# Designing a nanobody against the UPF0102 protein DBY42_05730

The starting design is a nanobody (VHH) that sits against a helix and the neighbouring strand of its target, the UPF0102 protein DBY42_05730 from Bacillota. All structures and binding effects described here are computed, not measured.

Target sequence: MDNQSKGKRGEALAEAYLVEHGYWILARRYRCQRGENDLIAQRGNTLCFCEVKARSGLRYGSGAEAVTRTKRVAATQAAMHYLMEHPHQGPLRFDVLEVDLSTGQVRHIPSAFEAVLD

Starting design: QVQLQESGGGLVQPGGSLRLSCAASGSISSFGQLGWYRQPPGKQREWVATIFSDGSTIYADSVKGRFAISRDNAKNTVYLQMNDLKPEDTAVYYCNARPGPSESWGQGTQVTVSS

Predicted starting complex, target first:
């Protein structure tokens, strides 16, 4: 199975996890000039900007430690762009969803990293 | 607020098929997330399937490969085709629509899978 199919499967599993846990999916592969978010989802009044990390057969450390500063800056820029078009009056979070493609299991790491400006 | 009404439930033998319908009182074409949930006897309501506005779909593991969700925006209707039904699929099935901050639920339709 090629990498493009694995990426799509990982995102589908992450989406299924979020919907199953009461999240509303607001955007998928949200992009702007300066960044992107894999998923944007909401549960209650909390808006979550999500990064999906999918792998086959693996061992992990912390998902937060694996997200590079460059990726955190890009995610923050996309989130700011989203909020300019869709104002939100509640808590904001940057989350990681780790997907094990071999088992289909998803590990949700809320507040995996903080916003990074500049 | 859109109102939702499910139909198509009934009694069916294991291995059988049913098609559920969910009729909406208004337009669903702009709804980003439409789904089916079910509540088995004595258990909490659980998610079954979701269809997004772009036509993409996701399913719970327990129904993947057996159930198919679809939407007909012209008829303001969401469907759930259920094949290869098993006794554990016995539940009240609910349709759900979430066009924004609020959500709407149907009143449910009973599906019973028994020999």

Numbering runs sequentially along each chain, with no antibody scheme. On the target's helix, binder framework residue W47 rests against A16, V19 and E20, and binder I58 against E15, A16 and V19. In CDR2, binder F52 covers target I25 and R28, while binder D54 forms a salt bridge and S56 a hydrogen bond with that arginine. Binder Q33 in CDR1 hydrogen-bonds to the backbone of target I25 and, like R98 in CDR3, leans on target W24.

Each trial mutates the best binder so far, called the parent, and is compared with it.

## CDR3 and CDR2 along the target's strand

Trial 1. What does G to F at position 100 do to the strength of the complex?

Prediction: It strengthens it. Glycine only grazes target W24, whereas the phenyl ring lies against target W24, L26 and Q42, probably burying nonpolar surface that glycine leaves open. Binder R98 also gains a hydrogen bond to the backbone of target G22. This variant becomes the parent.

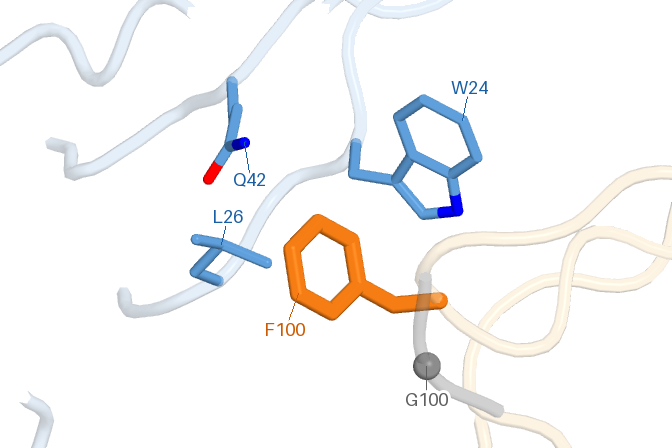
G to F at position 100 beside target W24, L26 and Q42, with the old side chain gray, the new one orange and target residues blue. Each close-up shows one of several predicted models, with close polar atoms joined by dashes; a bond that most other predictions lack is treated as absent in the text.

Trial 2. Might F to P at position 52, I to L at 58 and R to F at 98 together make binding poorer or better?

Prediction: Far poorer binding is expected, and the parent stays. The mutated residues had engaged the target's helix, its I25 and R28, and its G22 and W24. The variant has no reliable placement, so neither its contacts nor the responsible mutation can be identified.

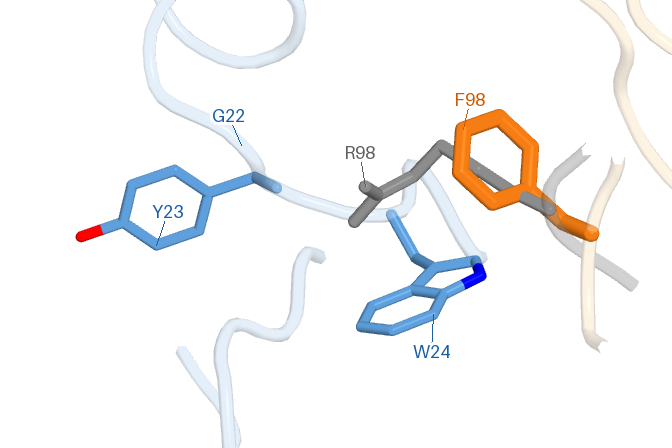
R to F at position 98, overlaid on the parent's pose, with target G22, Y23 and W24.

Trial 3. What is the expected affinity change for P to S at position 101?

Prediction: A decrease, so the parent is kept. Proline only brushes target W24, and serine makes no lasting contact. Nearby, binder N96 gains contact with target W24, but binder F100 comes away from target W24 and L26, and binder R98 loses its bond to target G22. In this parent, the rigid proline may hold CDR3 in a shape that seats F100.

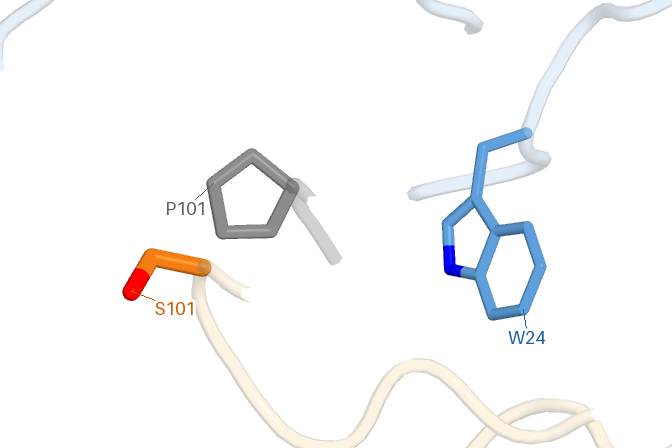
P to S at position 101, with target W24.

Trial 4. Compared with the parent, does S to G at position 53 improve binding?

Prediction: No, modelled binding is on a par, and the mutation is not kept. Neither residue holds a contact with the target, which may explain the indifference.

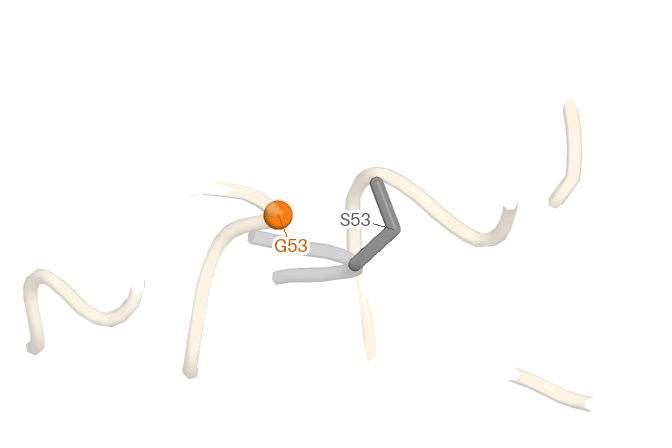
S to G at position 53, with no target residue near enough to draw.

Trial 5. Is combining Q to I at position 33, F to D at 52 and F to L at 100 harmful or helpful to the complex?

Prediction: Very harmful, and the parent stands. No dependable pose emerges, so only chemistry offers clues. Isoleucine cannot reproduce a glutamine side-chain hydrogen bond to target I25, aspartate puts charge where a ring covered that same residue, and leucine offers target W24 less surface. Any of these could contribute.

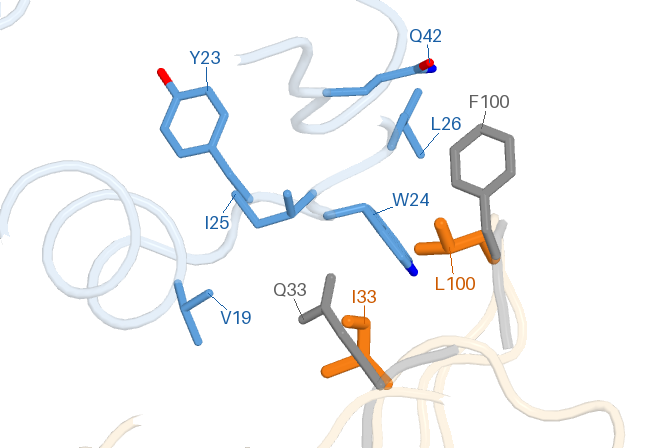
F to L at position 100 and Q to I at 33, overlaid on the parent's pose, with target residues including W24, I25 and L26.

Trial 6. Would a variant with F to S at position 100 outcompete the parent for the target?

Prediction: No, it is expected to lose and is set aside. Serine still meets target W24 but no longer reaches L26 or Q42, and the bond from binder R98 to target G22 disappears. This roughly undoes trial 1, suggesting that the ring is useful in this version of CDR3.

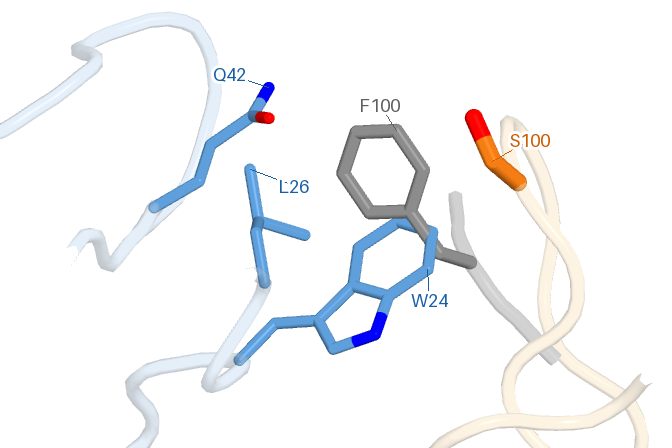
F to S at position 100, with target W24, L26 and Q42.

## Around target W24, I25 and R28

Trial 7. What does F to M at position 52 do to the strength of the complex?

Prediction: It strengthens it, and M52 is carried forward. Methionine keeps the contact with target I25 and gives up the one with R28. Meanwhile, binder Q33 adds a hydrogen bond to the backbone of target Y23, and binder T50 meets target V19. A slimmer, flexible hydrophobic side chain may let its neighbours settle closer.

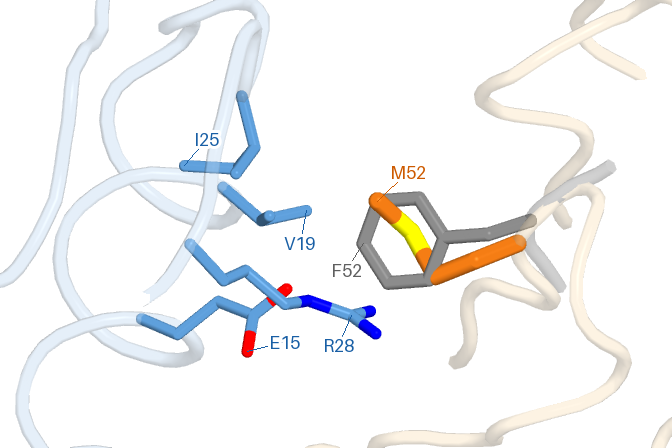
F to M at position 52, with target E15, V19, I25 and R28.

Trial 8. Might D to F at position 54, R to Y at 98 and P to Y at 101 together be expected to change binding?

Prediction: Yes, much poorer binding is expected, and the parent remains. The variant cannot be placed with confidence. Phenylalanine cannot keep the salt bridge to target R28, and tyrosine replaces an arginine that lay against target W24 and made backbone hydrogen bonds with G22 and W24. Either change is a plausible cause, as is the added bulk at 101.

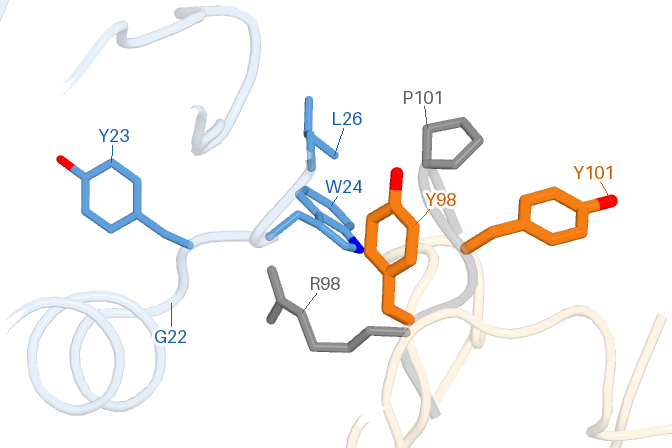
R to Y at position 98 and P to Y at 101, overlaid on the parent's pose, with target G22, Y23, W24 and L26.

Trial 9. What affinity change is expected from R to F at position 98 with S to R at 102?

Prediction: A large decrease, so neither is kept. Binder S102 had only skimmed target W24, and the variant's pose is too uncertain to show new contacts. Trials 2, 8 and 9 all replace binder R98 with an aromatic residue and all fare badly, which casts suspicion on that swap without isolating it.

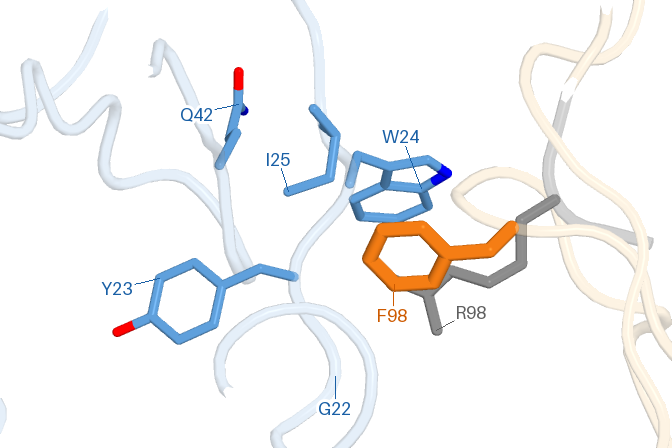
R to F at position 98, overlaid on the parent's pose, with target residues including G22, Y23 and W24.

## CDR2 at the helix, and the neighbouring loops

Trial 10. Compared with the parent, does combining L to A at position 34, I to Y at 58 and P to S at 101 improve binding?

Prediction: Yes, computed binding improves, and all three pass into the new parent. Tyrosine keeps isoleucine's contacts with target A16 and V19, and also lies against and hydrogen-bonds to target E15. Binder position 34 stays out of contact, while S101 lightly touches target W24 and G44.

Elsewhere, binder M52 gains target V19 and binder N96 gains target W24. Hydrogen bonds are lost between binder S56 and target R28, and between binder R98 and target G22 and W24. Tyrosine is a likely contributor, since serine at 101 alone was unfavourable earlier, but this trial cannot separate the mutations.

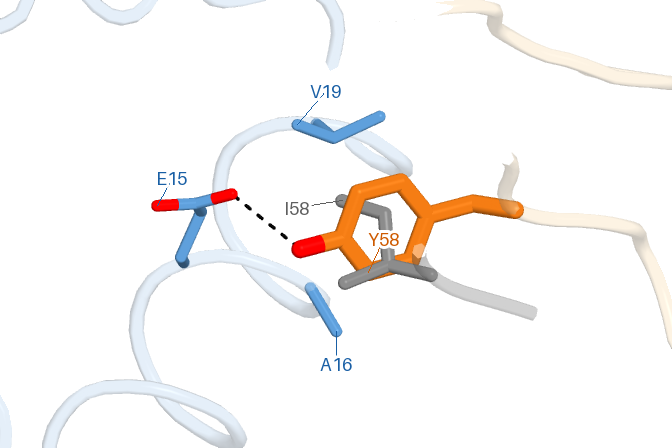
I to Y at position 58, with target E15, A16 and V19.

Trial 11. Is S to I at position 56 with F to N at 100 harmful or helpful to the complex?

Prediction: Helpful, and both are carried forward. Isoleucine, like serine, only grazes target R28. In this parent binder F100 makes just a backbone hydrogen bond to target W24, and asparagine has no steady contact. These contacts do not explain the gain, though the ring may be dispensable now that its earlier packing is gone.

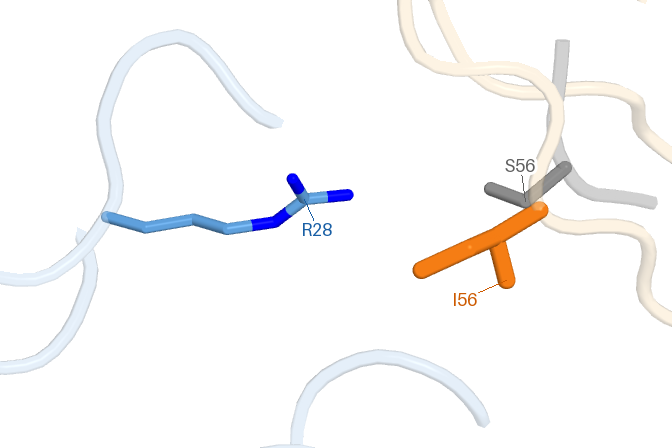
S to I at position 56, with target R28.

Trial 12. Would a variant with Y to I at position 58 outcompete the parent?

Prediction: No, it is expected to lose by a wide margin, so tyrosine stays. Isoleucine still covers target A16 and V19 but neither touches nor bonds to E15. This reversal isolates position 58 and suggests that tyrosine's reach and hydroxyl, a good donor to a glutamate, matter here.

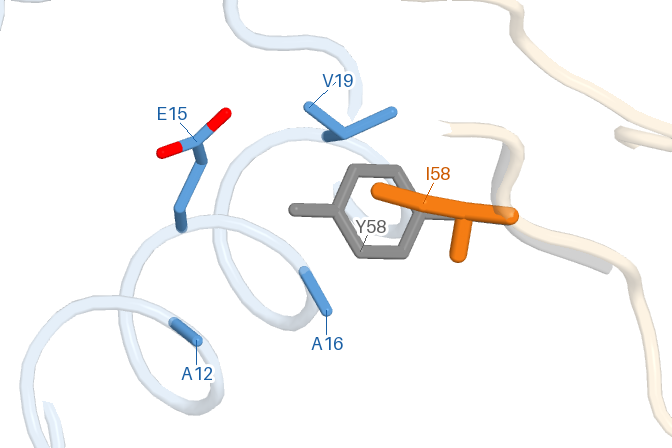
Y to I at position 58, with target A12, E15, A16 and V19.

Trial 13. What do M to F at position 52, D to Y at 54 and Y to L at 58 do to the strength of the complex?

Prediction: They weaken it greatly, and the parent is retained. No trustworthy pose results. The combination reverses trial 7 and removes both the charge that pairs with target R28 and the hydroxyl near target E15, so several losses may add up.

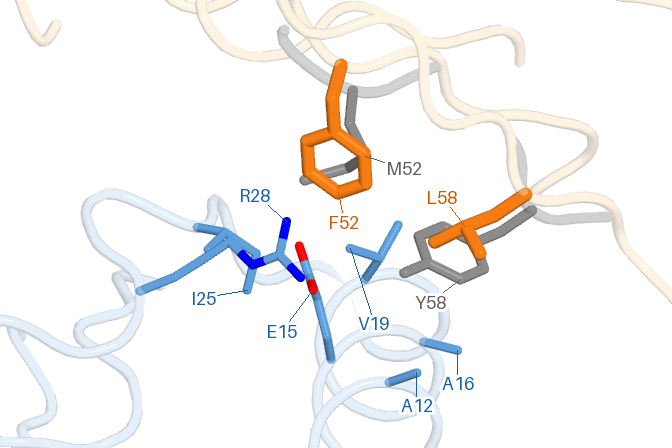
Y to L at position 58 and M to F at 52, overlaid on the parent's pose, with target residues including E15, V19, I25 and R28.

## Polar contacts on the strand and helix

Trial 14. Might E to F at position 103 be expected to make binding poorer or better?

Prediction: Far poorer binding is expected, so glutamate stays. In the parent it both rests against target W24 and hydrogen-bonds to it, whereas phenylalanine keeps only the packing. Tryptophan has polar groups as well as a greasy face, and an extra ring apparently cannot replace the polar partner.

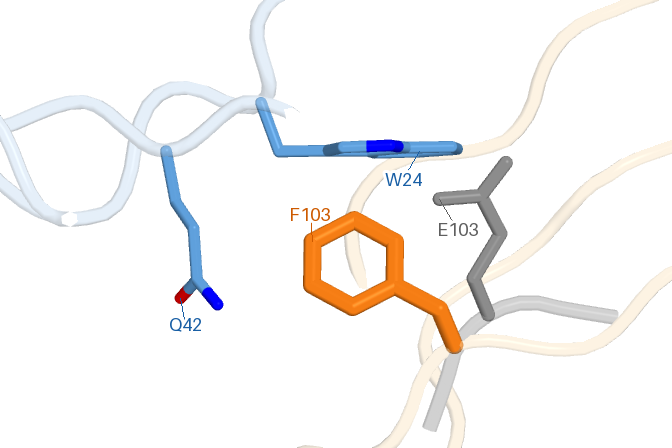
E to F at position 103, with target W24 and Q42.

Trial 15. What is the expected affinity change for Q to V at position 33?

Prediction: A large decrease, and the mutation is dropped. Glutamine hydrogen-bonds to the backbone of target Y23 and I25 while lying against W24. With valine, the binder finds no reliable pose. An amide can both donate to and accept from exposed backbone, which a short nonpolar side chain cannot, so Q33 probably acts as an anchor.

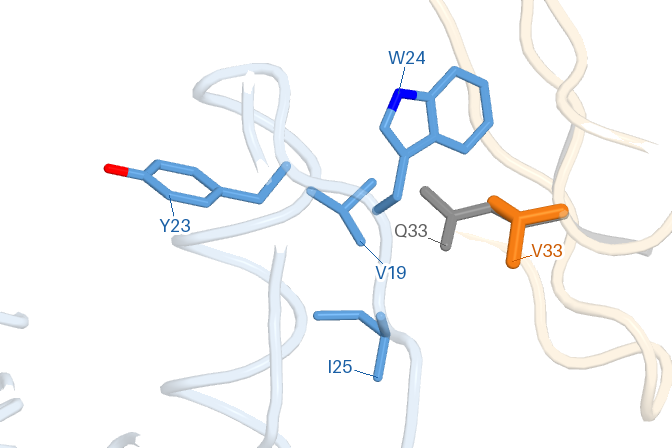
Q to V at position 33, overlaid on the parent's pose, with target V19, Y23, W24 and I25.

Trial 16. Compared with the parent, does Y to L at position 58 improve binding?

Prediction: No, modelled binding declines, and the parent stands. Like isoleucine, leucine retains target A16 and V19 but loses E15, again pointing to the value of reaching that glutamate. The contacts do not show why leucine costs less than isoleucine.

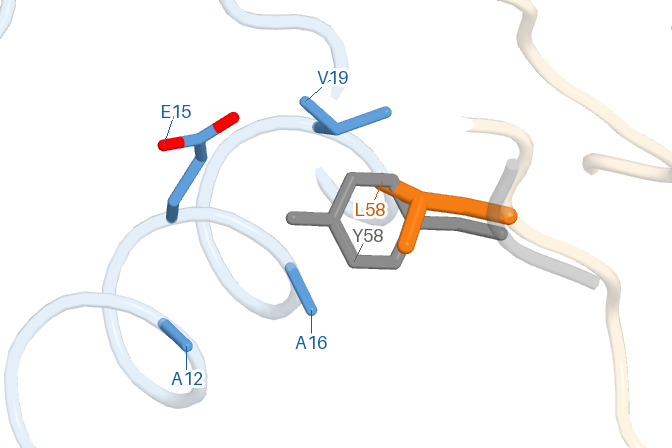
Y to L at position 58, with target A12, E15, A16 and V19.

## The whole interface

The best design overall comes from trial 11 and is predicted to bind far better than the start. It carries L to A at position 34, F to M at 52, S to I at 56, I to Y at 58, G to N at 100 and P to S at 101, and its interface is modelled with confidence.

Final design: QVQLQESGGGLVQPGGSLRLSCAASGSISSFGQAGWYRQPPGKQREWVATIMSDGITYYADSVKGRFAISRDNAKNTVYLQMNDLKPEDTAVYYCNARPNSSESWGQGTQVTVSS

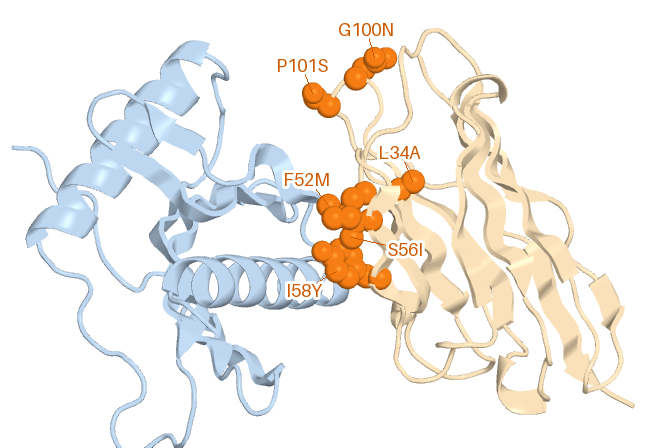
The final complex, with the target pale blue, the binder pale orange and side chains that differ from the start as orange spheres.

The predictions favor side chains that pack and hydrogen-bond at once: glutamine at binder position 33 for the backbone of target Y23 and I25, tyrosine at 58 for target E15 and its helix, and glutamate at 103 for target W24. At 52, over target V19 and I25, they prefer flexible methionine to phenylalanine.

They also support keeping binder D54 opposite target R28 and binder R98 against target W24, although these change only in combinations. Binder W47 and T50 on the helix and N96 on target W24 complete the interface but are untested. Preferences at 100 and 101 appear to depend on the rest of the design, with a ring at 100 useful while it can pack.

The predictions argue against trading the hydrogen-bonding side chains at 33, 58 and 103 for purely hydrophobic ones and, less certainly, against aromatic residues at 54 or 98.